Notes on a designed minibinder for a PqqD family protein

A binder for this site has two chemical problems to solve at once. The target presents the edge of a strand, whose backbone can hydrogen-bond with a partner strand, and around it lie oily side chains that gain from being covered. Charged and polar groups are scattered among them, and these lose water when buried and need something in return. Every position on the binder therefore has to suit its own small neighbourhood.

The target is a PqqD family protein from a Bdellovibrionales bacterium, possibly one domain of a longer chain. The binder is a minibinder of 94 residues. Structures and effects alike were computed from models and interface scores; none was measured at the bench.

Target sequence: MWKQHKDVVTQENKEGAFLLHMQTGVYFGLDEVGKIIWSQLKNSCNTKDIYEFIASSYNIPIHQAKSDTLEFIQHLQENELIVEEL
Starting binder sequence: MKNKLSFGMIKFRIYFKNGKLYVKDEDTGDFIFTIDYSELKKLDDEKEIKKLANKIAEKIKKYNKLFRYNPFLVKRFKERIKKIKKEEEEKEKQ

Structure prediction before any mutation:
């Protein structure tokens, strides 16, 4: 469903990730959870698989994981960091 | 405050406007760092420009714990600073 934009440069470390959108010139810093979601988007991935993984990994209610994950994905989309794929 | 999963993201830009270089949080509008062109102009070599790039990285790190220091980021900041300096120097010649 979603995939990282080809023009976003990524640098990951143990604690998070740094992104630079080469077309917009905007810098982004992600925390550890944001990095994990971002890593799932290296290949095309649907949002349900992502939030189910997050819910299981962090032992939180699925409805909370869904809400938080979809909000984060919308922020990525609004900043042109990801593109939709069929 | 609930034990909700927190997804932190800092969004910022480095740009030049009205005789100053700014580092700005694009979500809050806070100015993380600024330097006047009169001081920026004095930075003549790679070592001095790299020191400024490192200073910017440290200011962002102190501003927001989500930002992680990375030598690649300092390289990108240095490249951005050099581009700004070149563009402003060309304007002075016109």
């Amino acid at each position: 469903m979603w995939k990282q934009h080809k023009d976003v440069v990524t640098q990951e470390n143990k604690e998070g990730a740094f992104l630079l959108h080469m077309q917009t010139g905007v810098y982004f810093g992600l925390d550890e959870v944001g990095k994990i979601i971002w890593s799932q988007l290296k290949n095309s991935c649907n949002t349900k698989d992502i939030y189910e993984f997050i819910a299981s990994s962090y032992n939180i209610p699925i409805h909370q994981a869904k809400s938080d994950t979809l909000e984060f994905i919308q922020h990525l989309q609004e900043n042109e960091l990801i593109v939709e794929e069929l | 405050m609930k034990n909700k999963l927190s997804f932190g993201m800092i969004k910022f830009r480095i740009y030049f406007k009205n005789g100053k270089l700014y580092v700005k949080d694009e979500d809050t509008g806070d100015f993380i760092f600024t330097i006047d062109y009169s001081e920026l102009k004095k930075l003549d070599d790679e070592k001095e420009i790299k020191k400024l790039a490192n200073k910017i990285a440290e200011k962002i790190k102190k501003y927001n714990k989500l930002f992680r220091y990375n030598p690649f980021l300092v390289k990108r900041f240095k490249e951005r600073i050099k581009k700004i300096k070149k563009e402003e120097e060309e304007k002075e010649k016109q």

In the starting model, strand 1 of the binder runs along the target's strand. The binder's Gly8, Ile10 and Phe12 share backbone hydrogen bonds with the target's Asp31, Gly29 and Tyr27. Before that strand, a loop places Leu5 and Phe7 against the target's Val33, among other residues. On the far side, a second loop and helix 3 cover the target's Phe18, and the binder's Arg68 forms a salt bridge with the target's Glu15. Each variant below was built on the running best, which at first was this starting design.

The first variant, Lys11Glu + Arg13Lys, changed two residues of strand 1 and was predicted to destabilize the complex strongly. Lys11 had lain against the target's Val26 and Phe28 and hydrogen-bonded to Asn79, while the side chain of Arg13 had bonded to the backbone of Thr24. Neither new side chain could be placed reliably. Reversing the charge at position 11 probably hurt, but the pair was not separated. The starting design was kept.

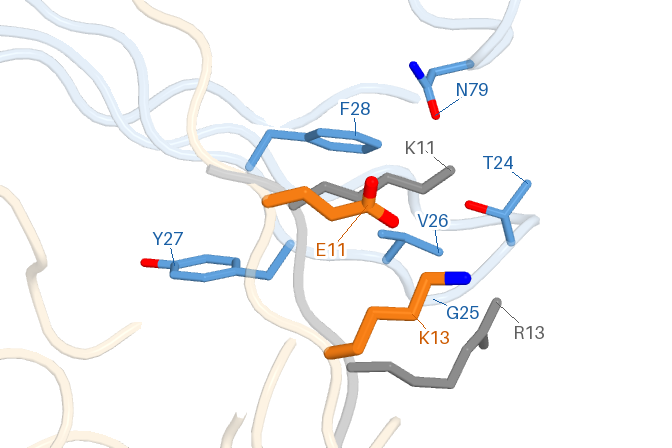
Close-up of Lys11Glu + Arg13Lys, with the old side chains gray, the new ones orange and the target's Thr24, Gly25, Val26, Tyr27, Phe28 and Asn79 blue. Only one of the repeated predictions is pictured each time, with dashes for its possible hydrogen bonds; the text counts only contacts that most of the models share.

Next came Ile10Asp + Phe12Met, also in strand 1, and predicted affinity fell. Ile10 had covered the target's Gly29 and Phe12 its Tyr27, each with a backbone hydrogen bond to the same residue. The model gave no dependable position for either replacement. A charged Asp is likely a poor substitute for an oily Ile here, though Met12 may share the blame. The running best did not change.

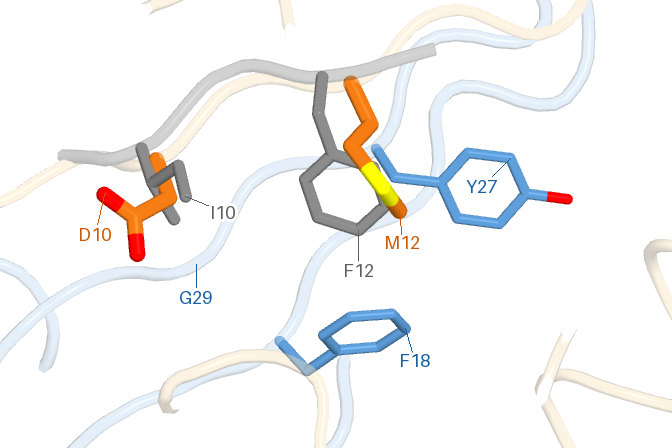
Close-up of Ile10Asp + Phe12Met, with the target's Phe18, Tyr27 and Gly29.

The variant Arg76Lys, a single substitution in helix 3, was predicted to leave affinity about where it was. Arg76 had rested on the target's Leu20, and Lys76 did the same. Both side chains are long and positively charged, which may be why the swap mattered so little. Two contacts elsewhere, Leu5 with Val33 and Phe67 with Phe18, dropped out of the model. The substitution was not carried forward.

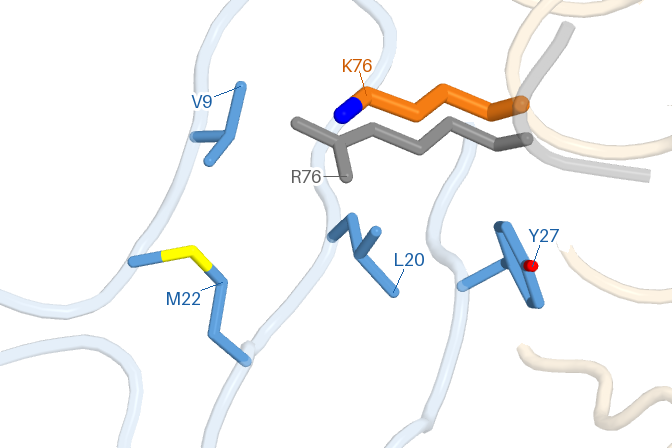
Close-up of Arg76Lys, with the target's Val9, Leu20, Met22 and Tyr27.

Phe12Trp, tested alone in strand 1, was expected to reduce affinity. Phe12 had covered the target's Tyr27 and paired with it through the backbone, whereas Trp12 had no trustworthy placement. Both side chains are aromatic, so the larger size of Trp is the likelier difficulty. The starting design remained the running best.

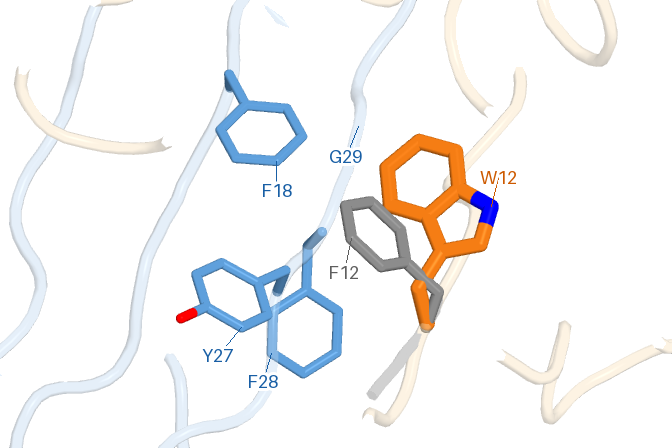
Close-up of Phe12Trp, with the target's Phe18, Tyr27, Phe28 and Gly29.

Asn70Gln + Phe72Gln altered the second loop and the start of helix 3, and predicted affinity fell. Gln70 still touched the target's Gln11, as Asn70 had. Phe72 had covered both Val9 and Gln11, and Gln72 kept only Val9. Trading an aromatic ring for a polar chain beside Val9 is a plausible cause, although the two substitutions were made together. Neither was kept.

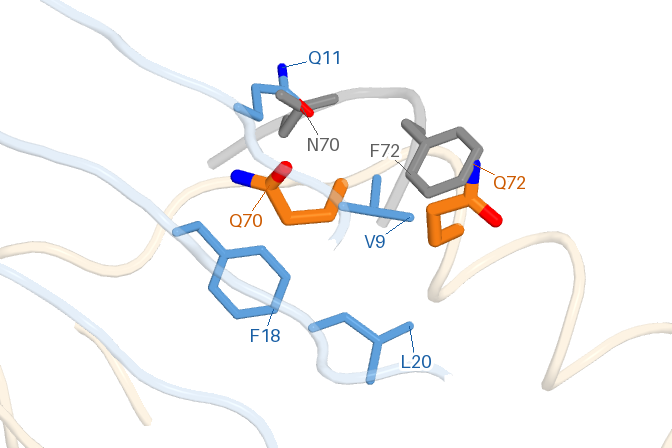
Close-up of Asn70Gln + Phe72Gln, the old binder laid onto the new pose, with the target's Val9, Gln11, Phe18 and Leu20.

Phe12Glu + Arg13Ser returned to strand 1 and was predicted to destabilize the complex severely. The old pair had provided the contact and backbone pairing with the target's Tyr27, plus the side-chain hydrogen bond to the backbone of Thr24. Neither Glu12 nor Ser13 settled into a reliable pose. A negative charge is probably unwelcome where an aromatic ring had covered Tyr27, but Ser13 could have contributed. The running best stood.

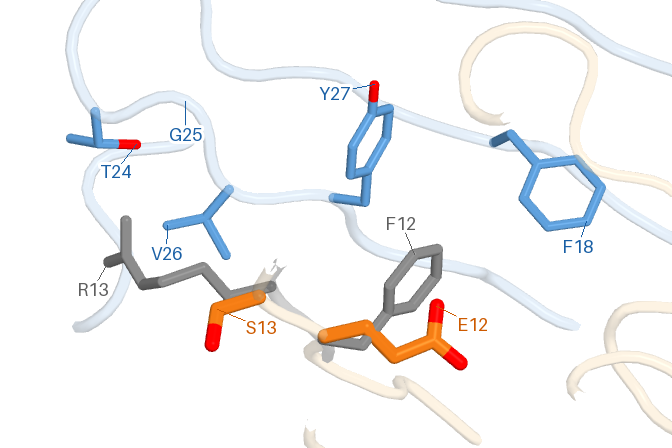
Close-up of Phe12Glu + Arg13Ser, with the target's Phe18, Thr24, Gly25, Val26 and Tyr27.

Leu5Gly + Phe7Pro, in the loop before strand 1, was predicted to stabilize the complex. Leu5 had covered the target's Val33, Tyr58 and Ile60, and Gly5 made only slight contact there. Pro7 kept most of what Phe7 had touched: Val33, Ile37, Asp68 and Phe72, but not Thr69. Meanwhile the binder's Lys4 gained contact with Tyr58 and a side-chain hydrogen bond to its backbone, and Lys2 formed a salt bridge with Asp31. These new polar contacts may repay the lost oily ones. Gly5 and Pro7 were carried forward together, their separate shares unknown.

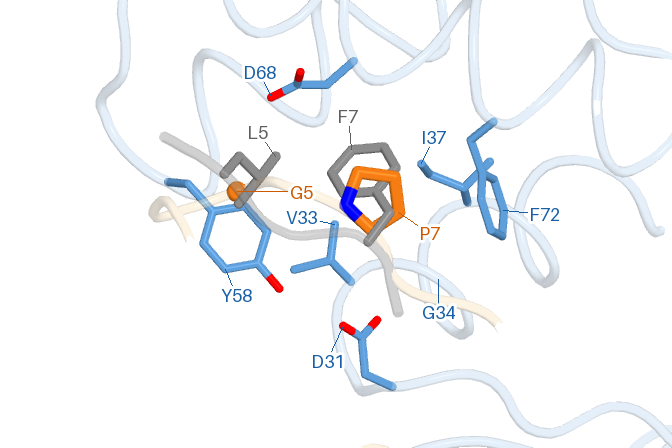
Close-up of Leu5Gly + Phe7Pro, with the target's Asp31, Val33, Gly34, Ile37, Tyr58, Asp68 and Phe72.

Built on that new running best, Lys11His + Phe12Trp was expected to reduce affinity. His11 kept the target's Val26 and Phe28 but lost Asn79. Trp12 was now well placed, kept its backbone pairing with Tyr27, and reached Phe18, Phe28 and Gly29 as well. The binder's Leu66 lost its contact with Asp31. Trp12 made more contacts than Phe12, so the contacts at that position do not explain the fall. Neither substitution was kept.

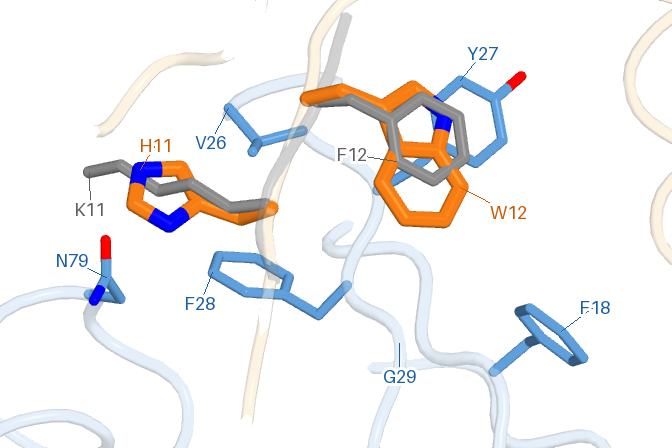
Close-up of Lys11His + Phe12Trp, with the target's Phe18, Val26, Tyr27, Phe28, Gly29 and Asn79.

Pro7Leu + Tyr63Lys was predicted to destabilize the complex strongly. Leu7 held on to the target's Asp68 and Phe72 but let go of Val33 and Ile37. Position 63 had no steady contact with the target before or after. The contacts of Lys2 with Asp31 and of Lys4 with Tyr58 also disappeared. Losing Pro7 may have upset this loop, though Lys63 was not tested apart from it. Pro7 and Tyr63 stayed.

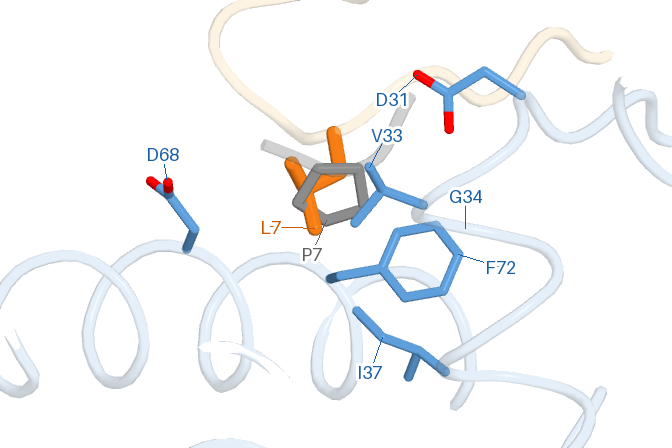
Close-up of Pro7Leu, with the target's Asp31, Val33, Gly34, Ile37, Asp68 and Phe72.

With Leu66Lys + Phe67Trp, in the second loop, predicted affinity fell. Leu66 had rested on the target's Asp31, and Lys66 hardly met it despite the opposite charge. Trp67 kept the contact of Phe67 with Gly29 and added Phe18 and Phe28. The extra aromatic contact evidently did not make up the difference, and the loss of an oily side chain at 66 may be the reason. The running best was unchanged.

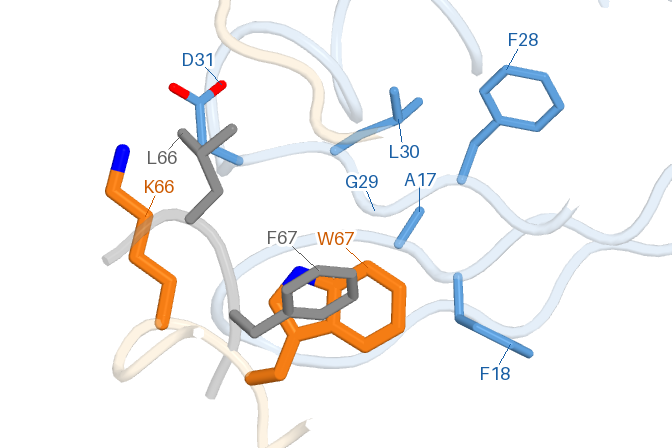
Close-up of Leu66Lys + Phe67Trp, with the target's Ala17, Phe18, Phe28, Gly29, Leu30 and Asp31.

Gly5Leu + Pro7Leu put larger oily side chains at both loop positions and was expected to reduce affinity greatly. Leu5 took up firmer contact with the target's Tyr58 and Ile60, and Leu7 kept Val33, Ile37 and Asp68 while losing Phe72. Lys2 and Lys4 again lost their contacts with Asp31, Tyr58 and Ile60. Greater bulk here may come at the expense of those two lysines. Gly5 and Pro7 were retained.

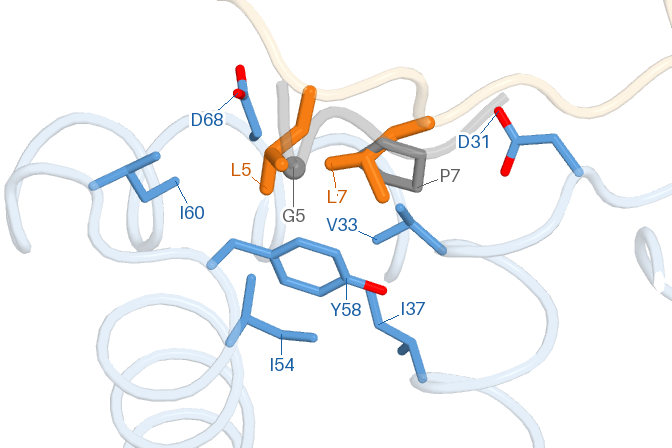
Close-up of Gly5Leu + Pro7Leu, with the target's Asp31, Val33, Ile37, Ile54, Tyr58, Ile60 and Asp68.

Ser6Ala + Lys11Ala was predicted to stabilize the complex by a large margin. Ala6 made the same faint contacts as Ser6, with the target's Asp31, Val33 and Asp68. Ala11 kept Phe28 but gave up Val26 and the hydrogen bond to Asn79. Nearby, the binder's Met9 reached Leu76, and Asp27 hydrogen-bonded to His75. A small, uncharged side chain may suit position 11 better than a long, charged one. Both alanines entered the running best.

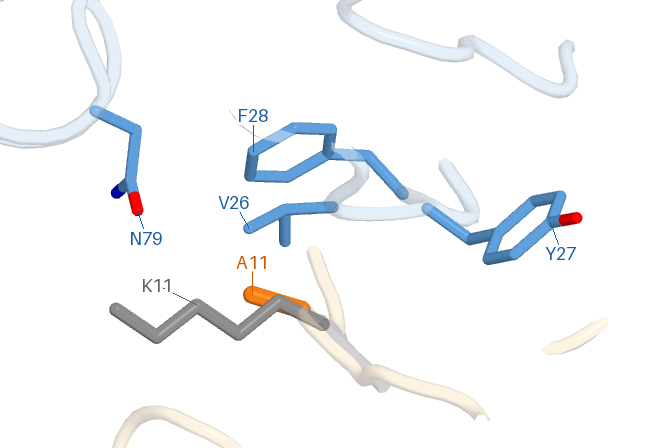
Close-up of Lys11Ala, with the target's Val26, Tyr27, Phe28 and Asn79.

Ala11Lys + Thr28Asn restored the original residue at 11, and the complex was predicted to be strongly destabilized. Lys11 recovered Val26 and the hydrogen bond to the target's Asn79, yet Met9 exchanged Leu76 for Phe72, and the bond from Asp27 to His75 was lost. Position 28 had no steady contact in either model. This fits a preference for Ala11, though Asn28 was never tried alone. Ala11 stayed.

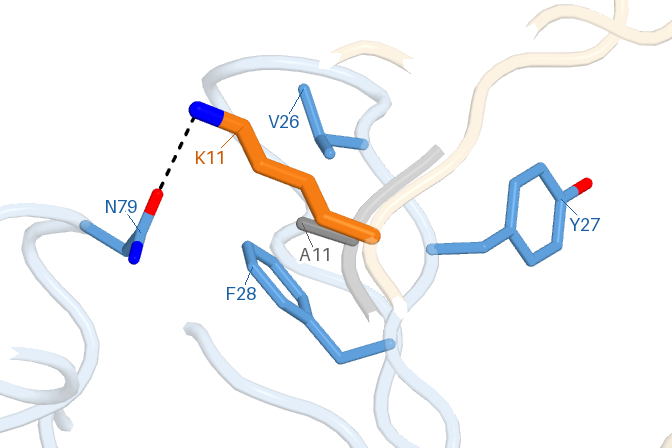
Close-up of Ala11Lys, with the target's Val26, Tyr27, Phe28 and Asn79.

Arg13Lys, now alone, was predicted to make almost no difference to affinity. Lys13 kept the side-chain hydrogen bond to the backbone of the target's Thr24, and Met9 gained contact with Phe72. The shared positive charge and hydrogen-bonding ability probably make the two interchangeable. Arg13 was retained.

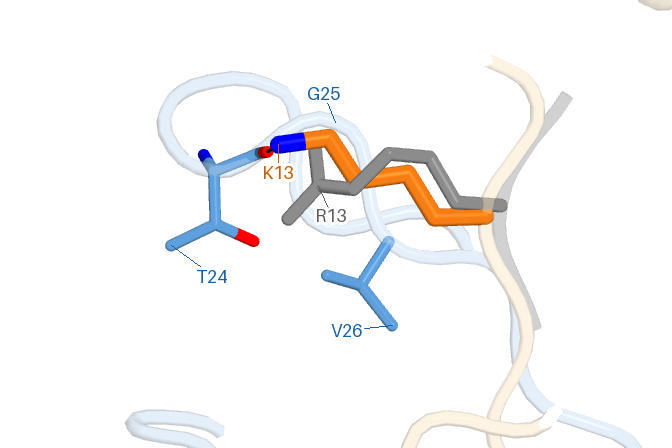
Close-up of Arg13Lys, with the target's Thr24, Gly25 and Val26.

Ile10Thr + Arg68Tyr joined a strand 1 change to one in the second loop, and predicted affinity fell. Thr10 kept the backbone pairing with the target's Gly29 but not the side-chain contact. Tyr68 still touched Glu15, but being uncharged it could not keep the salt bridge. Asp27 also lost its bond to His75. Either substitution could be responsible, and neither was adopted.

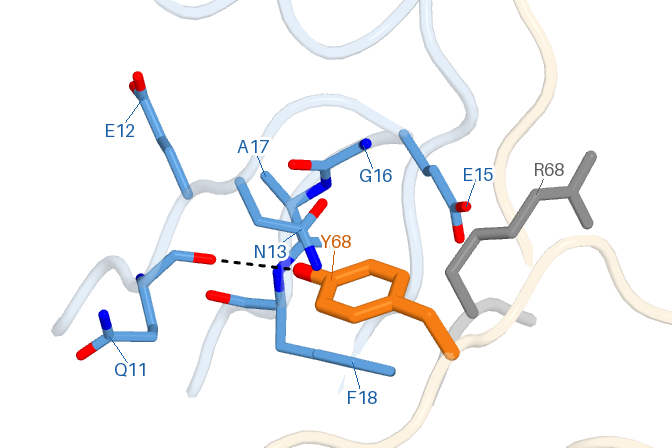
Close-up of Arg68Tyr, with the target's Gln11, Glu12, Asn13, Glu15, Gly16, Ala17 and Phe18.

Leu66Ile, a single substitution in the second loop, was expected to enhance affinity. Leu66 had touched only the target's Asp31, while Ile66 touched both Asp31 and Leu30. The added oily contact with Leu30 is a reasonable explanation. Ile66 joined the running best.

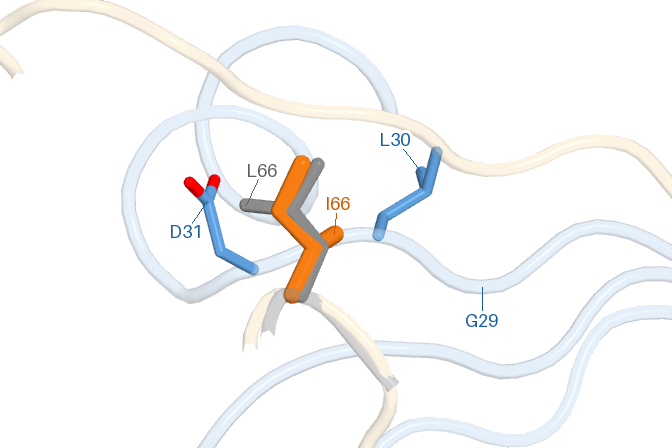
Close-up of Leu66Ile, with the target's Gly29, Leu30 and Asp31.

Leu73Val + Arg76Lys, both in helix 3, was predicted to stabilize the complex. Val73 kept the contact of Leu73 with the target's Phe18. Lys76 also kept Phe18 but gave up Leu20. The contacts do not account for the gain. Arg76Lys had been neutral by itself in the starting design, which hints that Val73 matters more, but the surroundings had changed since then. Both substitutions were carried forward.

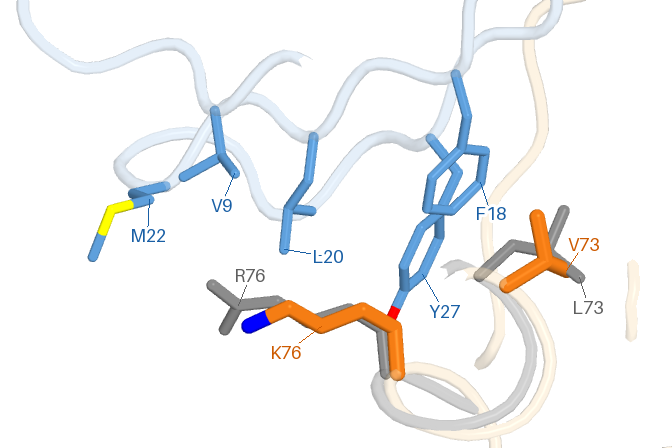
Close-up of Leu73Val + Arg76Lys, with the target's Val9, Phe18, Leu20, Met22 and Tyr27.

That variant is the overall best, and it is predicted to bind far more strongly than the starting design. It carries Leu5Gly, Ser6Ala, Phe7Pro, Lys11Ala, Leu66Ile, Leu73Val and Arg76Lys.

Final binder sequence: MKNKGAPGMIAFRIYFKNGKLYVKDEDTGDFIFTIDYSELKKLDDEKEIKKLANKIAEKIKKYNKIFRYNPFVVKKFKERIKKIKKEEEEKEKQ

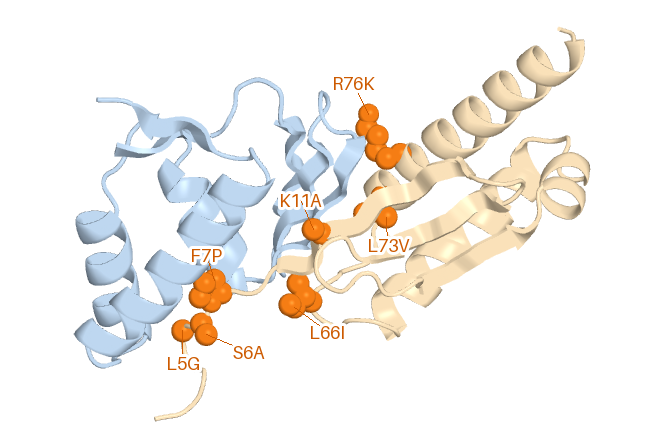
The whole final complex, with the target pale blue, the binder pale orange and the side chains that differ from the start shown as orange spheres.

What does this target want from a binder, as far as the predictions go? Along strand 1, they favor an oily Ile10 over Gly29 and a Phe at 12 over Tyr27, with backbone pairing at both. Trp12 lost on its own and again beside His11, even when it made more contacts. Position 11 appears to want something small and uncharged such as Ala, since every variant with Glu, His or Lys there did worse, though always with a partner substitution. Position 13 accepts Arg or Lys, either of which can bond to the backbone of Thr24.

In the loop before the strand, Gly5 and Pro7 are favored as a pair, leaving Lys4 to hold Tyr58. Both variants with Leu7 fell sharply, but neither tested it alone. In the second loop, Ile66 suits Leu30 and Asp31, and Arg68 offers a charge to match Glu15. In helix 3, Phe72 covers Val9, Gln11 and Phe18, Val73 also meets Phe18, and position 76 tolerates either Arg or Lys.

The predictions advise against acidic residues at 10, 11 and 12, and against polar replacements for the oily residues at 66 and 72, with the caution that all of these were tested in pairs. They also warn against judging a substitution by its contacts alone: Ala11 touched less of the target than Lys11 and was still favored.